Scientist: The target is the ferrous iron transporter FeoA-like domain-containing protein from Phycisphaerales: MVATESQQVYTVGVIVTEPTRTKPIRLTQLAQGQSARLDSSSLPDIQTEELRAMGLGPECELRVCKMGEPCIIWLGSGAGGCRIALAKKLADHLHVRPC

The starting antibody Fv, numbered sequentially along each chain, is: VH: QVQLVQSGAEVKKPGSSVKVSCKASGGNYGYSYWGWVRQAPGQGLEWVGSVLPVFGDPNYARKFQGRVTITADKSSNIAYMELTSLRFEDTAVYYCARTSVKELSTGIVRAQDGLTVWGQGTTVTVSS VL: QSALTQPPSASGSPGQSVTISCTGTYNDKEYIEYVSWYQQHAGKVPKLMIFENSKRPSGVPDRFSGSKSGNTASLTVSGLQAEDEADYYCSSENEISPIYVFGGGTKLTVL

In silico complex, binder last:
Amino acid sequence: MVATESQQVYTVGVIVTEPTRTKPIRLTQLAQGQSARLDSSSLPDIQTEELRAMGLGPECELRVCKMGEPCIIWLGSGAGGCRIALAKKLADHLHVRPC
Amino acid sequence: QVQLVQSGAEVKKPGSSVKVSCKASGGNYGYSYWGWVRQAPGQGLEWVGSVLPVFGDPNYARKFQGRVTITADKSSNIAYMELTSLRFEDTAVYYCARTSVKELSTGIVRAQDGLTVWGQGTTVTVSS
Amino acid sequence: QSALTQPPSASGSPGQSVTISCTGTYNDKEYIEYVSWYQQHAGKVPKLMIFENSKRPSGVPDRFSGSKSGNTASLTVSGLQAEDEADYYCSSENEISPIYVFGGGTKLTVL
Repeated sequence: MVATESQQVYTVGVIVTEPTRTKPIRLTQLAQGQSARLDSSSLPDIQTEELRAMGLGPECELRVCKMGEPCIIWLGSGAGGCRIALAKKLADHLHVRPC
Repeated sequence: QVQLVQSGAEVKKPGSSVKVSCKASGGNYGYSYWGWVRQAPGQGLEWVGSVLPVFGDPNYARKFQGRVTITADKSSNIAYMELTSLRFEDTAVYYCARTSVKELSTGIVRAQDGLTVWGQGTTVTVSS
Repeated sequence: QSALTQPPSASGSPGQSVTISCTGTYNDKEYIEYVSWYQQHAGKVPKLMIFENSKRPSGVPDRFSGSKSGNTASLTVSGLQAEDEADYYCSSENEISPIYVFGGGTKLTVL
């Protein structure tokens, strides 16, 4: 039951769907070394905005450095990125699309 | 400024154990990696282990597995390293050190690579 | 267990540049290692000079620079000064585990 948002893009009266996209999963379902992009957050707005300010968004590829307590993820590309440690309970509220 | 102050020098016999403390002043200690690094006389730096206090799980260098216990007390900002079954080659200066981190909110930490803050070192001498 | 190999010594005259290498053994080909460099004067505690391969902490002069190419990191000290005489250690961690592995150290002598 995921297709509604990804199916509804209006451009000059034309609906464009995004076929073949992977289904969102929880960040905590990724394995160590996997990459993904943020799909949605159910965290409170303050925490969601803090993560977005560090670059966690649909436009940025993340990579799982360690899945556990804490969950450690890499944001960004090359030498310009950063490592974020997340409590697992917070990571459970982030849905991602695997790359 | 963050400072790390370690407990005083120890003289120990082979087969005994030592517990070194490291107290931090200032900063957020629940989300920092606390590293323990030792240096034997005339030798290089050697990583012993580390802990991230808010999450509780220590990580040890393989050669110390089974002899070292690293803990941290989140409420008092003190980390500990205990080394058991001491040998003559354990004679060294033991440093605690910490990454520079920025806590954004509870459970979200941006970590920086590298040990930016170092304690003064604790000399442990193992002799009979 | 993996070793970071450094030359045991290096030397230069005041005003010259010296480069110290740090070469690792890859044990996990899926992950990138990040290298830090530490300076230790005799009898003093180590000081972080470079992190994340090439970044300088606040207060470190820009004559200290770091780079990494493949499996080899380099620390370059330009405009060499007498106070640069110290031991230098590289260290690394991978993106999965925040553990620290140190090289054997390089004694830099200013002639």

Colleague: All structures and binding effects here are inferred by computation rather than observed.

Scientist: What is your verdict on VH G107F + VL I96M? VH Gly107 makes a backbone-to-backbone hydrogen bond with target Ala87, and VL Ile96 rests against target Gln32 and Cys65.

Colleague: Unfavourable; predicted binding goes down, and the mutant has no reliable placement. Phenylalanine may crowd the backbone pairing, though either change could be responsible.

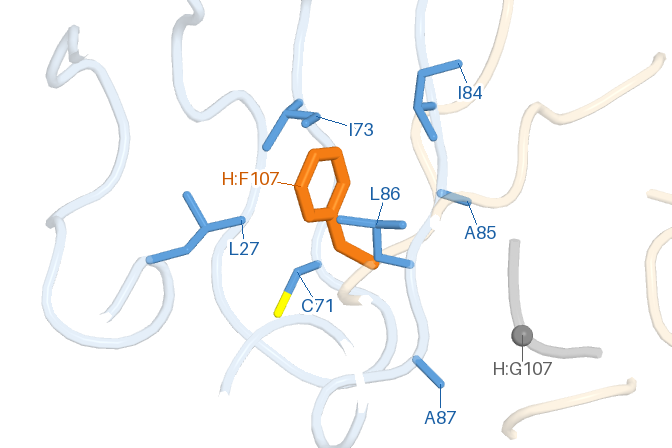
VH G107F on the earlier pose near target Ala85, Leu86 and Ala87, with the old side chain gray, the new orange and target residues blue. Throughout, dashed lines are the polar contacts of just the one model drawn; a bond that most other predictions lack is treated as absent in the text.

Scientist: True or false: VH S105G + I108N + A111L is predicted to bind less tightly than the starting design. VH Ser105 hydrogen-bonds to target Glu50, VH Ile108 nestles among target Gln47, Leu51, Leu86 and Leu90, and VH Ala111 pairs backbones with target Arg83.

Colleague: True; predicted binding is weaker, and the mutant's position is uncertain. Glycine removes a hydrogen-bonding hydroxyl, and polar asparagine probably suits a leucine-lined pocket poorly.

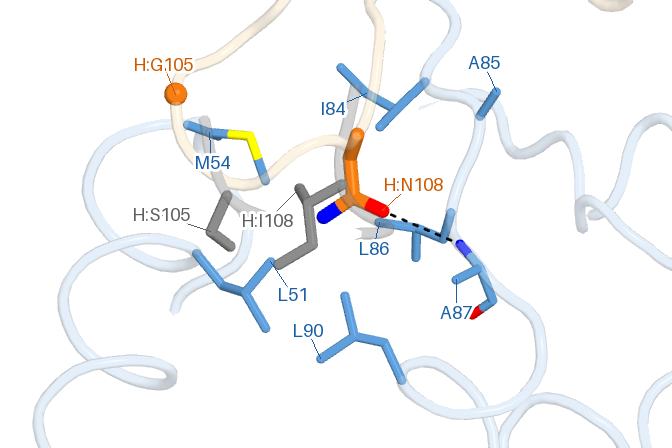
VH I108N + S105G with target Leu51, Met54, Leu86 and Leu90.

Scientist: What does VH D57E + VL E95L do to predicted affinity? VH Asp57 has no consistent contact, while VL Glu95 forms a salt bridge with target Arg63 and touches target Trp74.

Colleague: Nothing meaningful; predicted affinity holds steady, so the starting design stays the current lead. VH Glu57 gains a salt bridge to target Lys66. VL Leu95 keeps the tryptophan contact but gives up its bridge, and two VL hydrogen bonds disappear elsewhere. Gains and losses may cancel.

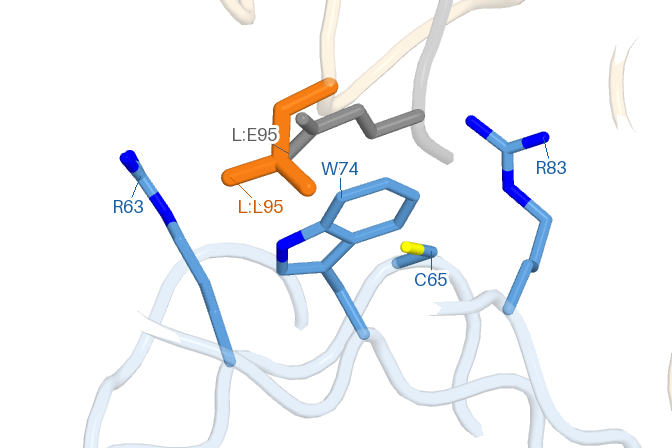
VL E95L with target Arg63, Cys65, Trp74 and Arg83.

Scientist: Tell me what VH I108F + V109P does to modelled affinity. VH Ile108 fills that leucine pocket, and VH Val109 pairs backbones with target Ala85.

Colleague: It lowers predicted affinity sharply, leaving no dependable pose. Proline lacks the amide hydrogen used in strand pairing, and phenylalanine may overfill the pocket.

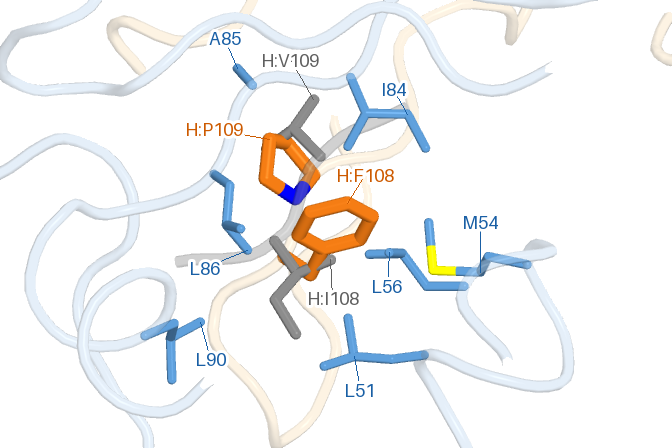
VH I108F + V109P with target Leu51, Ala85, Leu86 and Leu90.

Scientist: Label VH F55N + D113K as gain, loss or neutral. VH Phe55 lies against target Glu69 and Pro70, and VH Asp113 forms a salt bridge with target Arg83.

Colleague: A predicted gain, and it becomes the current lead. VH Asn55 and VH Tyr31 now hydrogen-bond to the backbones of target Glu69 and Ala87, respectively. Yet VH Lys113 brings a like charge against target Arg83, and other contacts vanish, including VH Ser105's hydrogen bond. The contacts don't readily explain this result.

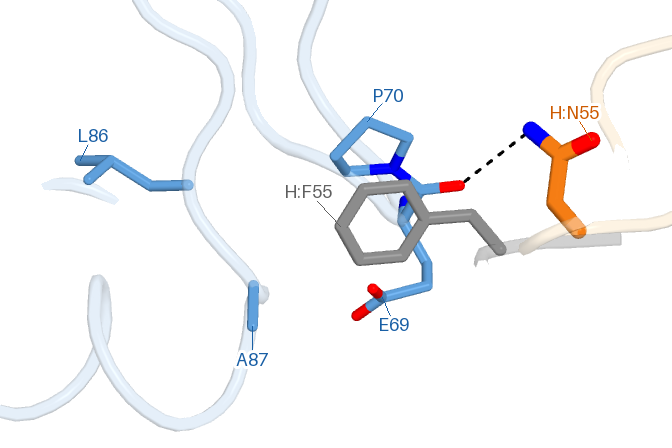
VH F55N with target Glu69 and Pro70.

Scientist: Characterise the outcome of VH G107A + VL Y34I. VH Gly107 still pairs with target Ala87, and VL Tyr34 only grazes target Arg83.

Colleague: Severely impaired binding is predicted, with no settled pose. Even a methyl group may be too much at VH 107, though the tyrosine's loss could also matter.

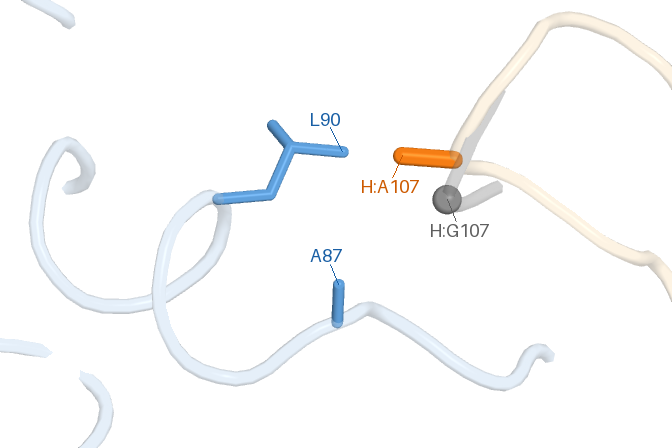
VH G107A with target Ala87 and Leu90.

Scientist: What verdict would you give VH G107D + V109H? The original residues pair with the backbones of target Ala87 and Ala85.

Colleague: Very unfavourable; predicted binding drops steeply, and the complex is poorly defined. Valine favours an extended strand and glycine fits tight spaces, so replacing both may disrupt the pairing in CDR-H3.

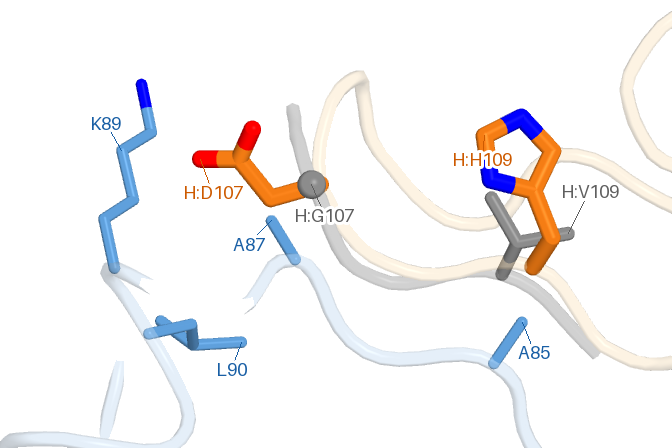
VH G107D + V109H with target Ala85, Ala87, Lys89 and Leu90.

Scientist: True or false: VH G107E + I108V is predicted to bind less tightly than the current lead. These positions supply the bond to target Ala87 and the leucine pocket's filling.

Colleague: True, by a wide predicted margin, and no convincing pose emerges. Glutamate adds bulk where glycine had none, while valine may leave the pocket underfilled.

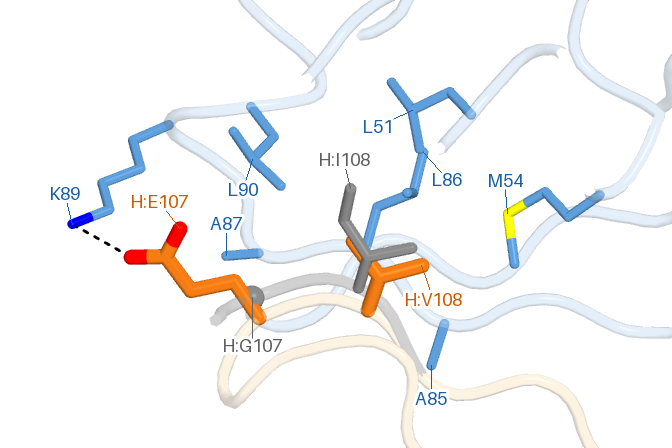
VH I108V + G107E with target Leu51, Leu86, Ala87 and Leu90.

Scientist: What does VH Y31F + Y33R + I108L do to computed affinity? VH Tyr31 hydrogen-bonds to target Glu69 and the Ala87 backbone, and touches target Pro70 and Ala85. VH Tyr33 brushes target Lys66, and VH Ile108 occupies the pocket.

Colleague: It greatly lowers predicted affinity, and the placement is unreliable. Phenylalanine lacks tyrosine's hydroxyl, arginine may repel the target's lysine, and leucine branches differently from isoleucine. Any of these could contribute.

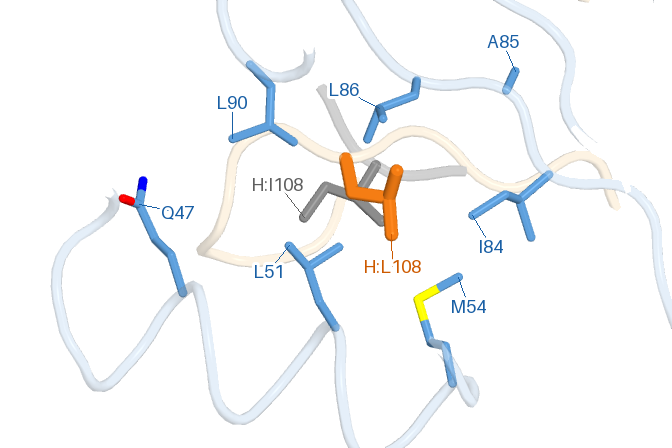
VH I108L with target Gln47, Leu51, Leu86 and Leu90.

Scientist: Tell me what VH V54R + R110Y + VL E95W does to expected affinity. VH Val54 meets target Glu69 and Pro70, and VH Arg110 lies on target Ile84. VL Glu95 now touches target Cys65 and forms a salt bridge with target Arg83.

Colleague: Predicted affinity falls a long way, with no trustworthy pose. A salt bridge is removed, and the bulky replacements may not fit these close-packed sites.

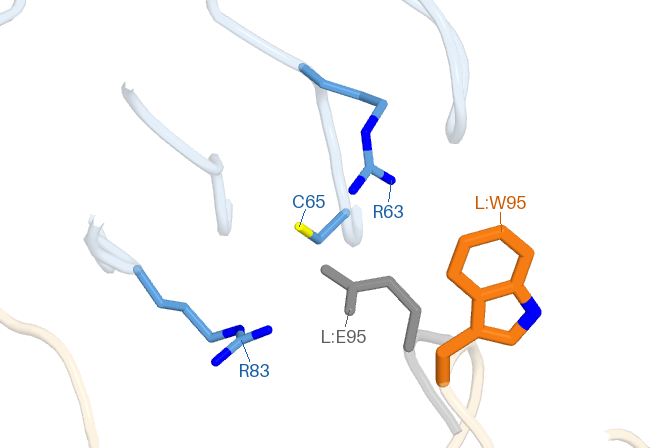
VL E95W on the earlier pose near target Arg63, Cys65 and Arg83.

Scientist: Is VH R110I + A111L a gain, a loss or neutral? VH Arg110 contacts target Ile84, and VH Ala111 offers just its backbone bond to target Arg83.

Colleague: Neutral in the predictions, so it isn't carried forward. VH Ile110 touches target Met54, and VH Leu111 keeps the backbone bond while covering target Ile72, Arg83, Ile84 and Ala85. Contacts appear elsewhere too, but lost hydrogen bonds from VH Tyr31 and VH Asn55 may offset them.

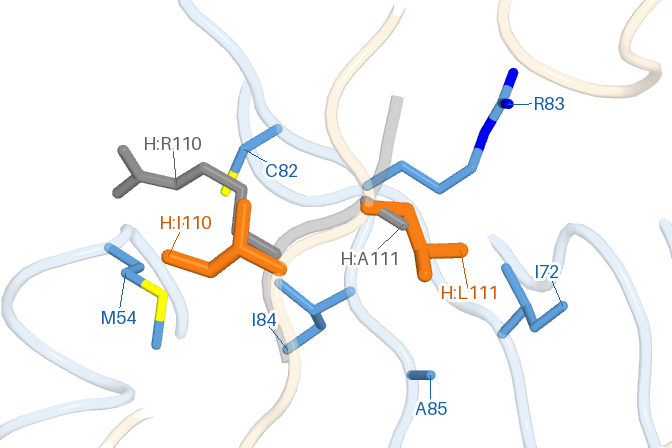
VH A111L + R110I with target Met54, Ile72, Arg83, Ile84 and Ala85.

Scientist: Characterise VH Y33T + I108V + VL K55R. VH Tyr33 skims target Lys66, VH Ile108 sits in the pocket, and VL Lys55 lightly touches target Trp74, Ala79 and Gly81.

Colleague: Predicted binding is badly impaired, and the pose is unresolved. The other two residues make only marginal contacts, so I suspect the shortened pocket residue, though nothing isolates it.

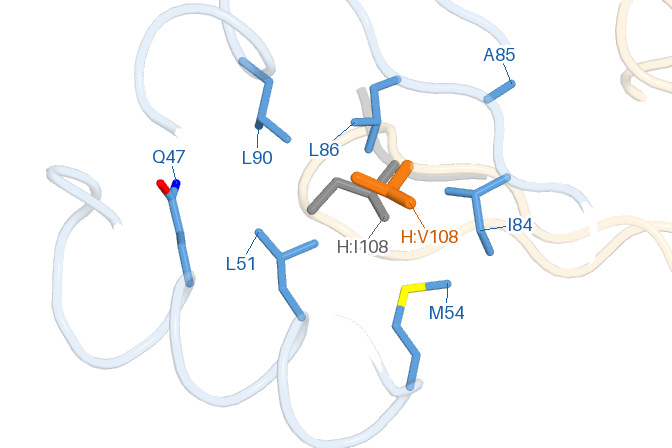
VH I108V with target Gln47, Leu51, Leu86 and Leu90.

Scientist: Your verdict on VH G107V + A111Q? The original residues pair backbones with target Ala87 and Arg83.

Colleague: Strongly unfavourable; predicted binding goes far down, without a clear pose. Every mutant replacing VH Gly107 has fared worse, suggesting a need for glycine's small size or flexibility, although each carries a second change.

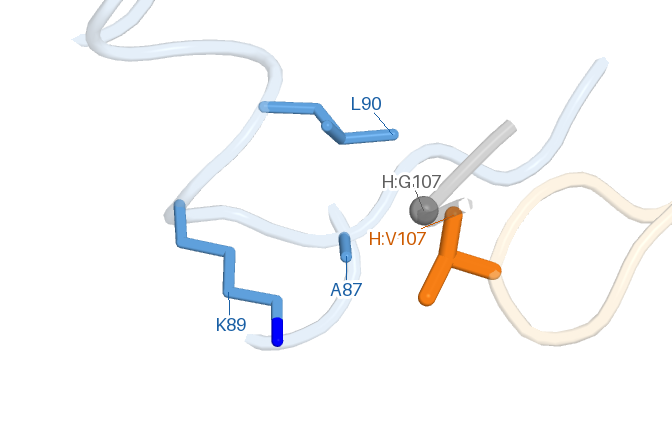
VH G107V with target Ala87, Lys89 and Leu90.

Scientist: True or false: VH R110Q + VL I96S is predicted to bind less tightly than the current lead. VH Arg110 rests on target Ile84, and VL Ile96 now only grazes target Gln32, Cys65 and Lys66.

Colleague: False; it is predicted to bind more tightly and becomes the current lead. VH Gln110 lies against both target Met54 and Ile84, while VL Ser96 just brushes target Lys66. VH Ser105 regains its bond to target Glu50, though VH Tyr31 loses its bond to target Ala87. Uncharged glutamine may suit that nonpolar patch, and serine may spare an exposed hydrophobic group.

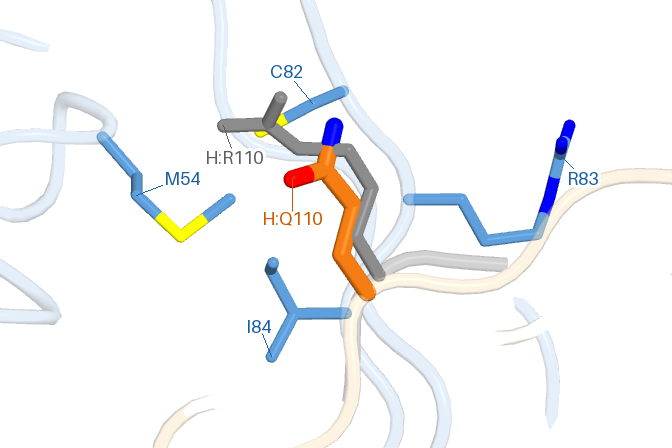
VH R110Q with target Met54, Cys82, Arg83 and Ile84.

Scientist: What does VH W34F + A111L do to modelled affinity? VH Trp34 has no lasting target contact, and VH Ala111 pairs backbones with target Arg83.

Colleague: It raises predicted affinity, so both changes join the current lead. VH Leu111 retains the pairing and packs against target Ile72, Arg83 and Ala85, while VH Asp57 gains a salt bridge to target Lys66. VH Phe34 stays out of contact. The added packing plausibly helps, but earlier mutants with this leucine were neutral or worse, so its companions seem to matter.

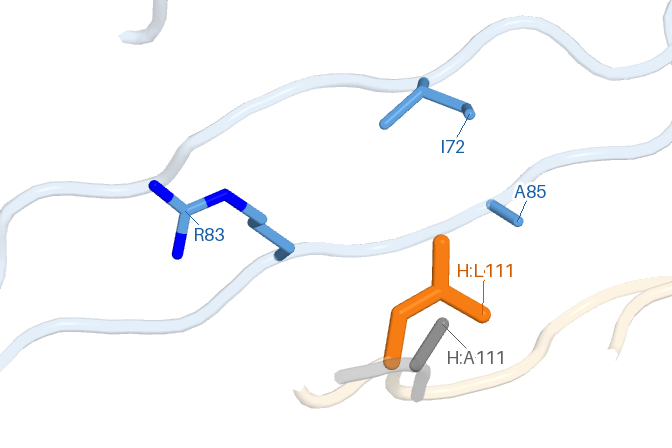
VH A111L with target Ile72, Arg83 and Ala85.

Scientist: Tell me what VH G30R + VL I32D + E95P does to computed affinity. VH Gly30 and VL Ile32 make no steady contact. VL Glu95 touches target Cys65 and forms salt bridges with target Arg63 and Arg83.

Colleague: Predicted affinity rises, making this the current lead. VL Asp32 meets target Trp74 and Gly80 and hydrogen-bonds to the target Gly81 backbone. VL Pro95 also lies on the tryptophan, with a backbone hydrogen bond to target Arg83. VH Arg30 makes no steady contact. VH Asn55 loses its hydrogen bond, but VH Lys113 escapes the like-charge encounter. A closer fit around the tryptophan may outweigh the lost bridges.

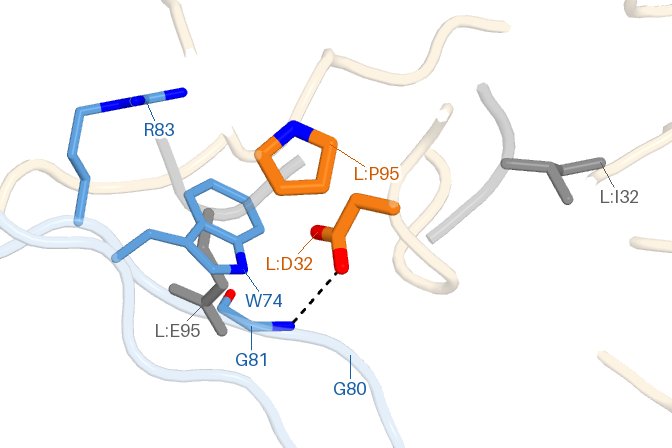
VL E95P + I32D, with the two binders superimposed, near target Trp74, Gly80, Gly81 and Arg83.

Scientist: Label VH D57E + K102R + VL E30G as gain, loss or neutral. VH Asp57 both packs against target Lys66 and forms a salt bridge with it. VH Lys102 and VL Glu30 have no regular contact.

Colleague: A predicted loss, so the current lead stands. VH Glu57 keeps the bridge but loses the packing, VH Arg102 stays out of contact, and VL Gly30 grazes target Arg63. Other contacts shift both ways, so the cause is unclear.

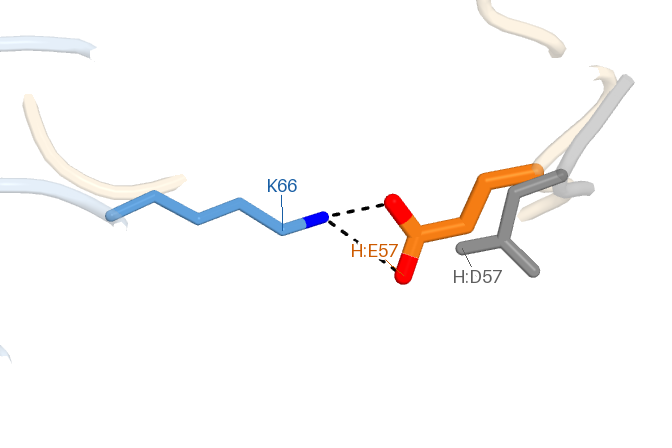
VH D57E, with the two binders superimposed, near target Lys66.

Scientist: Which design comes out best overall?

Colleague: The one carrying VH G30R + W34F + F55N + R110Q + A111L + D113K and VL I32D + E95P + I96S. It has a confidently modelled interface and is predicted to bind far better than the start: VH: QVQLVQSGAEVKKPGSSVKVSCKASGGNYRYSYFGWVRQAPGQGLEWVGSVLPVNGDPNYARKFQGRVTITADKSSNIAYMELTSLRFEDTAVYYCARTSVKELSTGIVQLQKGLTVWGQGTTVTVSS VL: QSALTQPPSASGSPGQSVTISCTGTYNDKEYDEYVSWYQQHAGKVPKLMIFENSKRPSGVPDRFSGSKSGNTASLTVSGLQAEDEADYYCSSENPSSPIYVFGGGTKLTVL

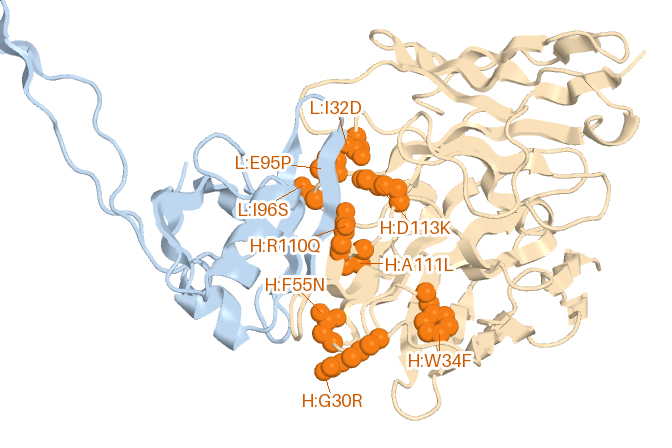
The whole final complex, with the target pale blue, the binder pale orange and side chains that differ from the start as orange spheres.

Scientist: What does this target want from a binder?

Colleague: The predictions favour a CDR-H3 strand whose VH Gly107, Val109 and Leu111 pair backbones with target Ala87, Ala85 and Arg83. VH Ile108 fills the leucine pocket, VH Ser105 hydrogen-bonds to target Glu50, and uncharged VH Gln110 covers target Met54 and Ile84. Beside that strand, VH Tyr31 and Val54 pack against target Pro70.

They also favour acidic partners for the target's positive charges: VH Asp57 for Lys66 and VL Glu93 for Arg83. Compact VL Asp32 and Pro95 fit against target Trp74, and small, polar VL Ser96 hydrogen-bonds to target Arg63.

The predictions argue against replacing VH Gly107, Ile108 or Val109, and against crowding VH 54, VH 110 and VL 95 with bulky groups together. Every mutant combines changes, so these preferences for individual positions remain inferences.